User: The target is an SseB family protein.

Target sequence: MSETDARDGDQVTARLDRLNEACRAAPQEIEPQIALWSAICSLDEWVFVNRGTAEQPRPYALAAEAGHLVCIYSTPERARAGAIANGLVAEGEAVPMFSTPLPSALDWVLGLAGAGVSGATVDYPQLGAWTPLPNLARFRQT

Starting minibinder: SMEEAYEGIKKILVENAKRLSKRQVERIEELLDEFDENEDELFELLLWIMFKFFPELSKFYPVFEKKTKEAKEMLKRLMKALVKKWKKLQ

Modelled complex:
């Protein structure tokens, strides 16, 4: 990964962090939540920690009350940090991951409802934001 | 049918009304008070709130996907019923 690619990732995470902070500062307000998830849906791609095989990739997901929450990562660096923080790999270990470009990534995640996914997180656990799939579905391009 | 969807959604909302905080109910009331003045925008905000706090309702999303006038009226009726139940529990 080049220095330019690393700096682009820094800009992505800085923006998401600012939008997430706006949500935390006003948890009763809906507009900051929509702004955060709109920005997430405007990324070039989504990264996932792979819990399956290369031939049958399966995204890392959290158990939650209403079903599973698929963990979306904004950058490979965030996915690596999340995998270590969630105890999936040790520091220094390779982190299996895959990425999916938008807009296809959104449709793919929405299709995970058939596998019991009810919502998504972004950059878990660095960010605490999550959303149910219907609130993600509104960002479909068609 | 729309009435079957209404009754199914209403049951879940009123059975679980206590999960809402006072601030969340006040926000819903504010949106309901303004609903007829800007139906499209306020429909979207109320729908966001409903699925955020009642994610078990996600299977009913197709009822609201086309944003029809019937869906908007249904959401308004549902949110009013939710607020009414919440106030009775206080």
């Amino acid at each position: 990964m080049s220095e330019t690619d690393a700096r682009d990732g820094d800009q992505v995470t800085a923006r998401l962090d600012r939008l997430n902070e706006a949500c935390r500062a006003a948890p009763q307000e809906i507009e900051p939540q929509i702004a955060l998830w709109s920005a997430i849906c405007s990324l070039d791609e989504w990264v996932f920690v792979n819990r399956g095989t290369a031939e049958q990739p399966r995204p890392y997901a959290l158990a939650a009350e209403a079903g599973h929450l698929v963990c979306i990562y904004s950058t490979p660096e965030r996915a690596r940090a999340g995998a270590i923080a969630n105890g999936l790999v040790a520091e220094g270990e390779a982190v299996p991951m895959f990425s999916t470009p938008l807009p296809s990534a959104l449709d793919w995640v929405l299709g995970l409802a058939g596998a019991g996914v009810s919502g998504a997180t972004v950059d878990y656990p660095q960010l605490g934001a999550w959303t149910p799939l219907p609130n993600l579905a509104r960002f479909r391009q068609t | 049918s729309m009435e079957e969807a209404y009754e199914g959604i209403k049951k879940i909302l009123v059975e679980n009304a206590k999960r809402l905080s006072k601030r969340q109910v006040e926000r819903i009331e504010e949106l309901l008070d303004e609903f007829d003045e800007n139906e499209d925008e306020l429909f979207e905000l109320l729908l966001w709130i409903m699925f955020k706090f009642f994610p078990e309702l996600s299977k009913f999303y197709p009822v609201f996907e086309k944003k029809t006038k019937e869906a908007k009226e249904m959401l308004k009726r549902l949110m009013k019923a939710l607020v009414k139940k919440w106030k009775k529990l206080q």

Every structure and binding outcome discussed here is a computational prediction, not a measurement.

The first step is L45F/K52M, in binder helix 3. L45 rests against target I30, while K52 lies against target W130 and hydrogen-bonds to its backbone. Should I prioritize this pair when choosing binders to make?

Expert: No, deprioritize it; predicted binding falls. F45 spreads across target I30, E31 and I34, and M52 stays against target W130 but cannot form the hydrogen bond. That loss may be the cost, though either replacement could be responsible. The starting design remains the parent sequence.

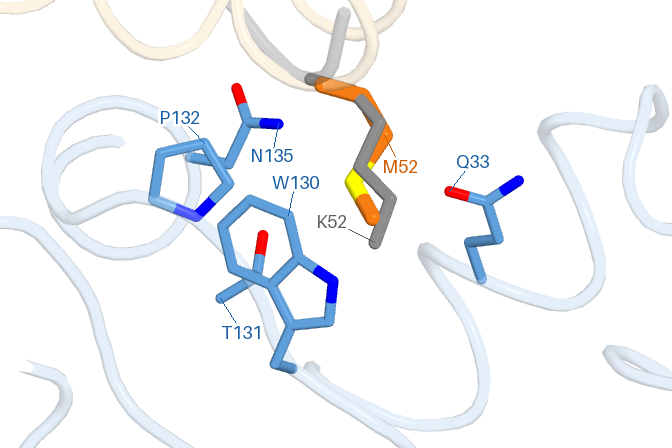
K52M is shown with the old side chain in gray, the new one in orange, and target Q33, W130, T131, P132 and N135 in blue. Here and below, any dashes link polar atoms that lie close in one sampled model; a bond that most other predictions lack is treated as absent in the text.

User: K52D alone changes the lysine that bonds to the backbone of target W130. Is binding lower or higher afterward?

Expert: Much lower, by prediction. D52 only grazes target Q33, P132 and N135, and binder E44 loses its salt bridge to target R138. Aspartate is probably too short to reach W130, and it has no hydrogen to donate to a backbone carbonyl.

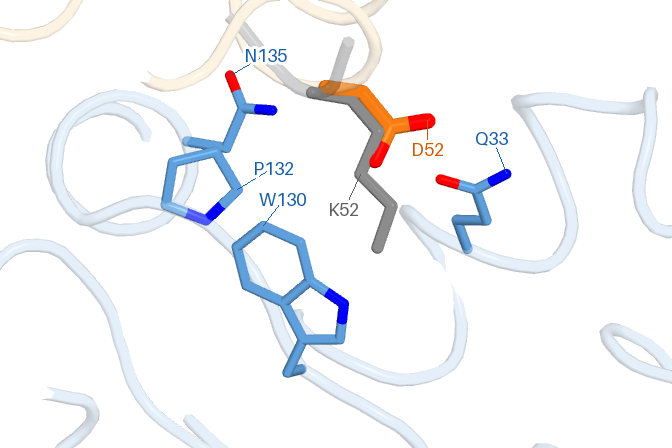
K52D is shown with target Q33, W130, P132 and N135.

User: Does L45Y, replacing the leucine against target I30, give better affinity than the parent sequence has?

Expert: No, predicted affinity is about equal. Y45 reaches target E31 and I34 as well as I30, so there seems to be room for a ring, but the wider contact brings no evident benefit. The parent sequence keeps L45.

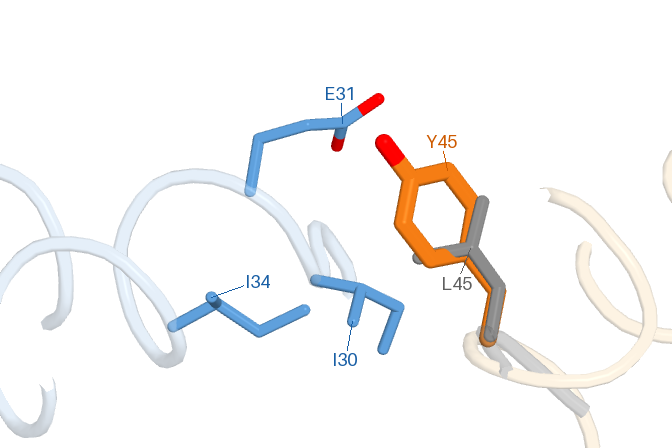
L45Y is shown with target I30, E31 and I34.

User: Binder I49, one turn along helix 3, also leans on target I30. How would you describe the impact of I49E on binding?

Expert: Strongly negative, the predictions suggest. E49 still meets target I30, but it presses a charge against a hydrocarbon side chain. The carboxylate likely gives up some surrounding water without gaining a polar partner in return.

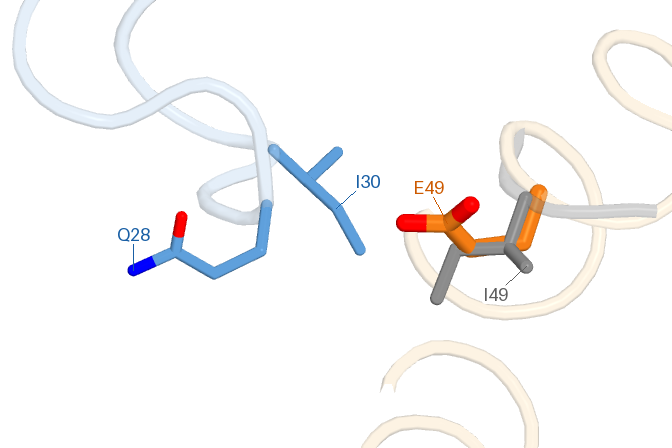
I49E is shown with target Q28 and I30.

User: Q24, in binder helix 2, has no consistent contact with the target. Would Q24L hurt how the binder sticks?

Expert: No, it is actually predicted to help. L24 itself only brushes target Q28, but binder S21 gains a hydrogen bond to that residue, binder F53 settles against it, and binder K52 meets target Q33. The salt bridge from binder E44 to target R138 is lost. The gain may come from better seating around the target loop that carries Q28. Q24L joins the parent sequence.

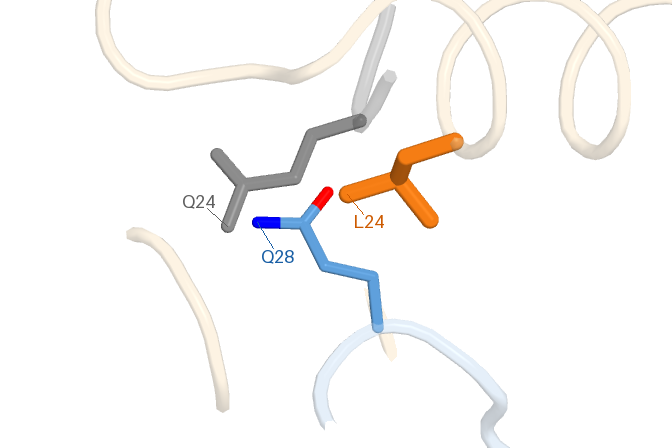
Q24L is shown with target Q28.

User: R19, in binder helix 1, makes only glancing contact with target Q28. Should I prioritize R19L?

Expert: No, deprioritize it; predicted binding falls sharply. L19 has no lasting contact with the target, and binder K52 comes away from target Q33. These small contact changes do not explain so large a drop.

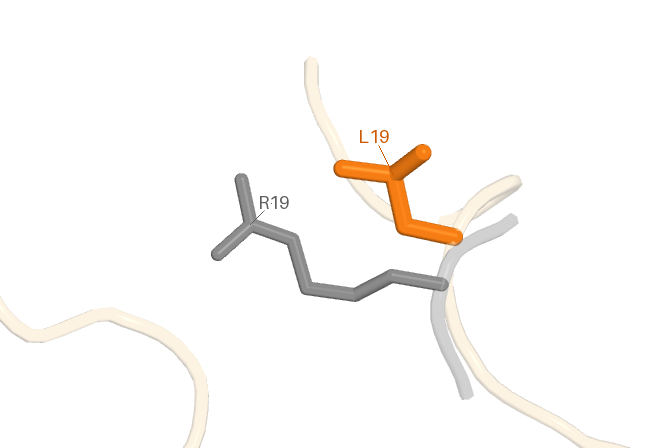
R19L is shown with no target residue close enough to draw.

User: R27, in binder helix 2, forms a salt bridge with target E31, and E65, in binder helix 4, forms one with target R140. Is binding lower or higher after R27A/E65R?

Expert: It is predicted to be far lower. A27 no longer reaches the target, and R65 just skims target R140, now with a like charge. Losing both charge pairs probably accounts for the drop, but their shares cannot be separated.

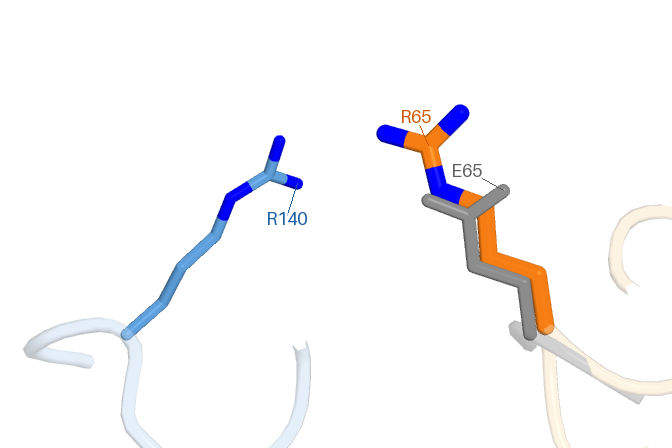
E65R is shown with target R140.

User: In the parent sequence, L24 brushes target Q28, while K52 touches target Q33 and bonds to the backbone of target W130. Does L24G/K52I give better affinity?

Expert: No, much poorer predicted affinity. G24 remains in faint contact with target Q28, and I52 sits against target P132 without the hydrogen bond. Isoleucine has no side-chain donor and glycine tends to loosen helices, so either or both could contribute.

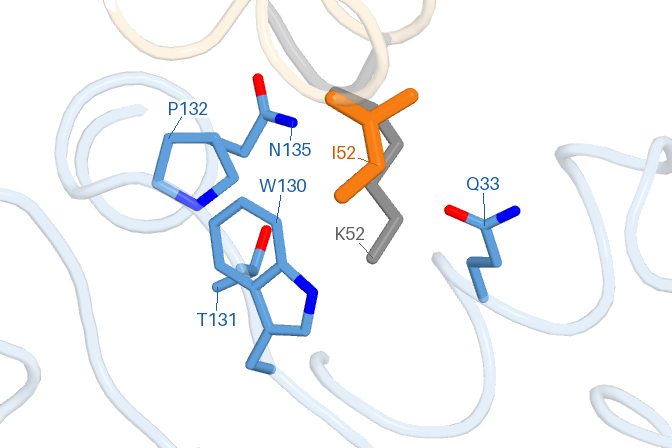
K52I is shown with target Q33, W130, T131, P132 and N135.

User: L31, in binder helix 2, has no regular target contact, whereas binder E65 pairs with target R140. What is the impact of L31A/E65L?

Expert: Very negative, as modelled. Neither new residue holds on to the target, although binder L24 now meets target I30. Losing the R140 salt bridge is again a plausible cause, but shortening L31 could also weaken the binder's own packing, and this step isolates neither effect.

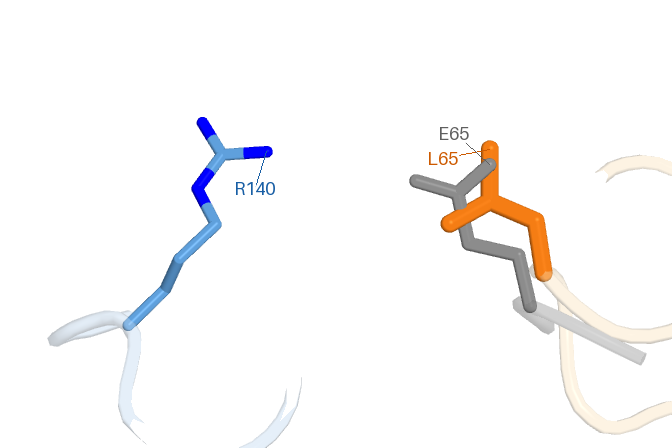
E65L is shown with target R140.

User: L47, in binder helix 3, scarcely reaches target N135. Would L47A hurt binding?

Expert: Yes, it is predicted to hurt badly. The variant cannot be placed reliably on the target, so its contacts are unknown. L47 may support the fold that presents helix 3, which would explain why it matters despite so little direct contact.

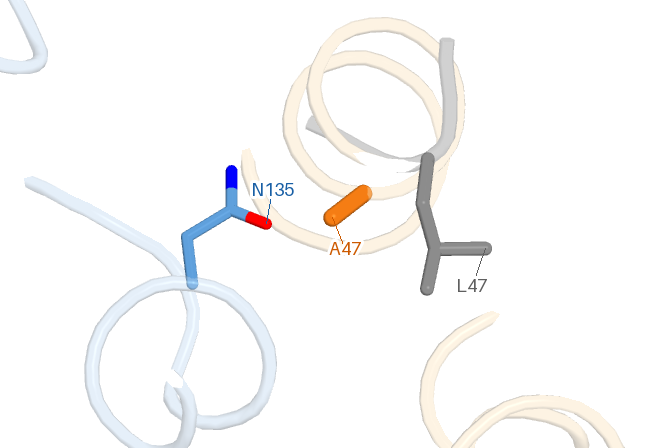
L47A is overlaid on the parent sequence's pose, with target N135.

User: L24F puts a ring where the binder's leucine lightly touches target Q28. Should I prioritize it?

Expert: No, deprioritize it; binding is expected to fall. F24 makes fuller contact with target Q28, but binder F53 loses its own contact there, and binder K52 leaves target Q33. The larger side chain may disturb the seating that leucine allows. L24 stays.

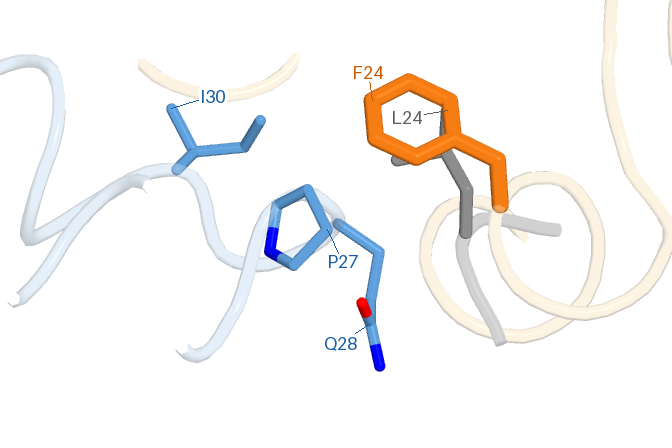
L24F is shown with target P27, Q28 and I30.

User: F53, in binder helix 3, lies against target Q28. Is binding lower or higher after F53Y?

Expert: Higher, according to the predictions. Y53 hydrogen-bonds to target Q33 and to the backbone of target P27, while binder K52 gives up its contact with Q33. Tyrosine keeps the ring and adds a hydroxyl, which likely ties it to polar groups that phenylalanine cannot bond with. F53Y joins Q24L in the parent sequence.

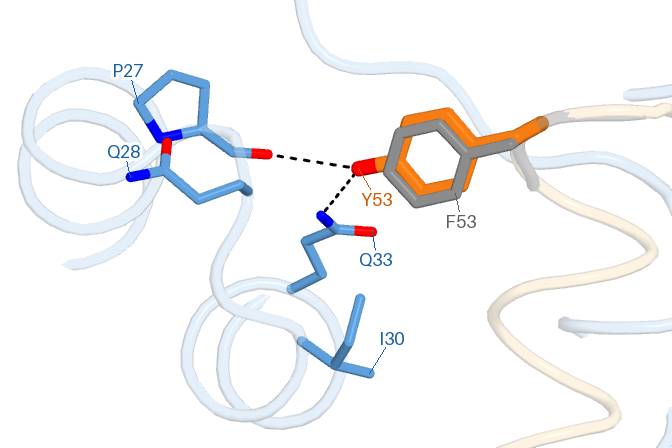
F53Y is shown with target P27, Q28, I30 and Q33.

User: W48, in binder helix 3, nestles among target I30, Q33, I34, W37, N135, R138 and F139, with a hydrogen bond to Q33 and a backbone hydrogen bond to N135. Does W48Y give better affinity than the parent sequence has?

Expert: No, far poorer computed affinity. No dependable arrangement of the complex emerges. Tyrosine's smaller ring probably cannot fill this largely hydrophobic pocket or position a hydrogen-bond donor as tryptophan does.

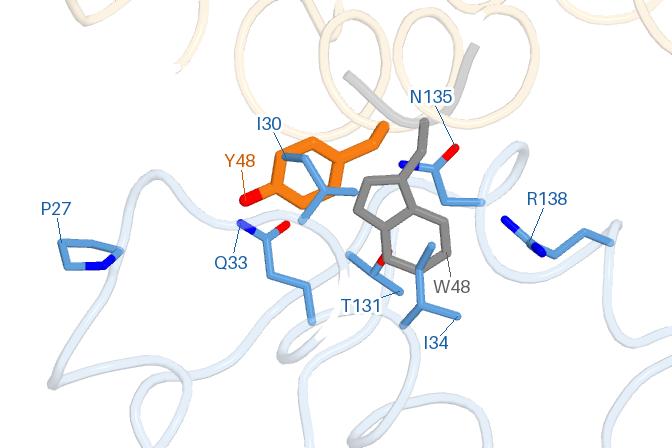
W48Y is overlaid on the parent sequence's pose, with target P27, I30, Q33, I34, T131, N135 and R138.

User: R23, in binder helix 2, lies along target Q28 and forms a salt bridge with target E29, while binder L47 grazes target N135. How would you describe the impact of R23N/L47F?

Expert: Strongly negative, in the predictions, and the binder's placement is too uncertain to read contacts from. Asparagine removes a charge, and phenylalanine may fit poorly within the binder. The L47A result makes position 47 a suspect, but this pair cannot settle the matter.

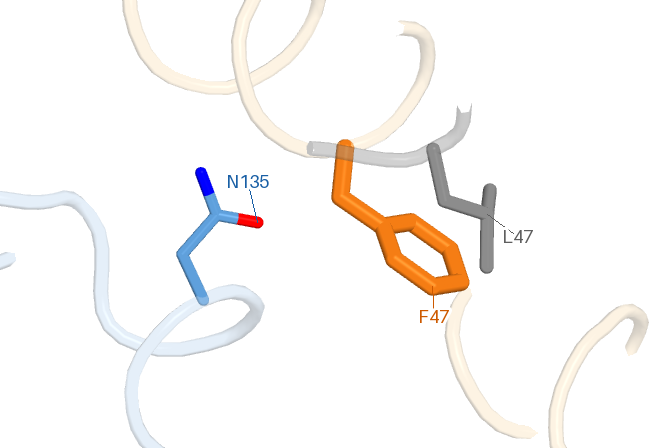
L47F is overlaid on the parent sequence's pose, with target N135.

User: R23Q alone replaces that same arginine, which contacts target Q28 and E29. Would it hurt how the binder sticks?

Expert: No, no real effect is predicted. Q23 still lies against target Q28, and binder R27 picks up a salt bridge with target E29, perhaps compensating. The charge at position 23 therefore looks dispensable, but with no gain, the parent sequence keeps R23.

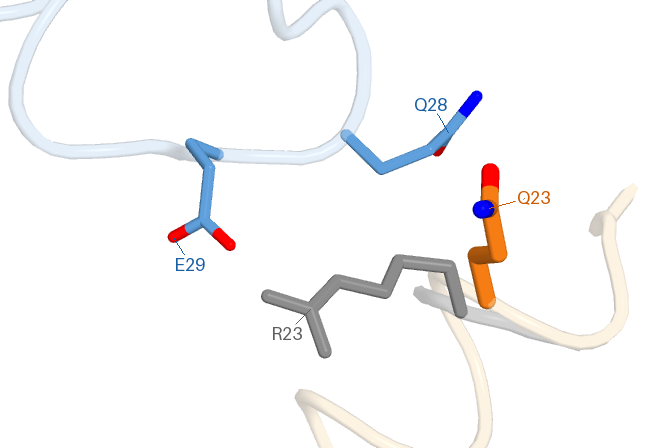
R23Q is shown with target Q28 and E29.

User: In binder helix 3, L42 has no persistent target contact, and K52 hydrogen-bonds to the backbone of target W130. Should I prioritize L42P/K52Q?

Expert: Yes, prioritize it; predicted binding rises. Q52 keeps the bond to target W130, adds hydrogen bonds to target T131 and N135, and rests against T131. Binder R23 also settles against target E29, while P42 stays off the interface. Glutamine's amide can both donate and accept hydrogen bonds, which plausibly suits this polar patch. Proline could also affect the shape of helix 3, so neither replacement gets sole credit. Both are carried forward.

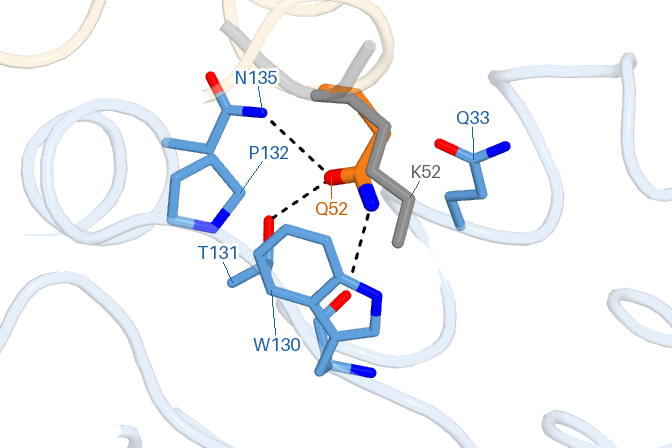
K52Q is shown with target Q33, W130, T131, P132 and N135.

User: Which design is best overall?

Expert: The one carrying Q24L/L42P/K52Q/F53Y. It is predicted to bind far better than the starting design, and its interface is modelled with confidence.

Final sequence: SMEEAYEGIKKILVENAKRLSKRLVERIEELLDEFDENEDEPFELLLWIMFQYFPELSKFYPVFEKKTKEAKEMLKRLMKALVKKWKKLQ

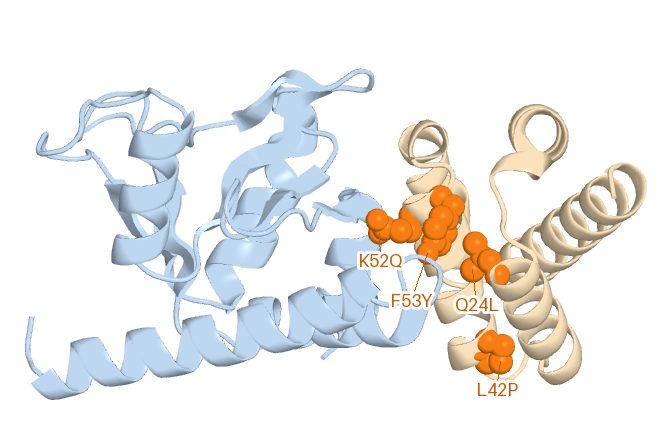
The final complex is shown with the target in pale blue, the binder in pale orange, and side chains that differ from the start as orange spheres.

User: What does this target want from a binder?

Expert: The predictions favor an interface built on binder helix 3, with W48 in the pocket between the target's I30 and N135 helices. Beside it, binder L45 and I49 cover target I30, and tyrosine is tolerated at 45. Binder position 52 favors a long hydrogen-bond donor that reaches the backbone of target W130, glutamine in the best design, and position 53 favors tyrosine, bonding to target P27 and Q33.

Around this center, leucine does best of the residues tried at binder positions 24 and 47, despite little direct contact. The best design also keeps salt bridges from binder R23, R27 and E65 to target E29, E31 and R140, respectively, though glutamine serves about as well at 23. Binder F51, S58 and Y61 cover target P134, but no step tests them.

The predictions argue against shrinking binder W48 or L47, placing an acid at 49 or 52, putting phenylalanine at 24, or exchanging R19 for leucine. Hydrophobic residues at 52 and the loss of R27 or E65 also look unfavorable, although that evidence comes only from paired replacements.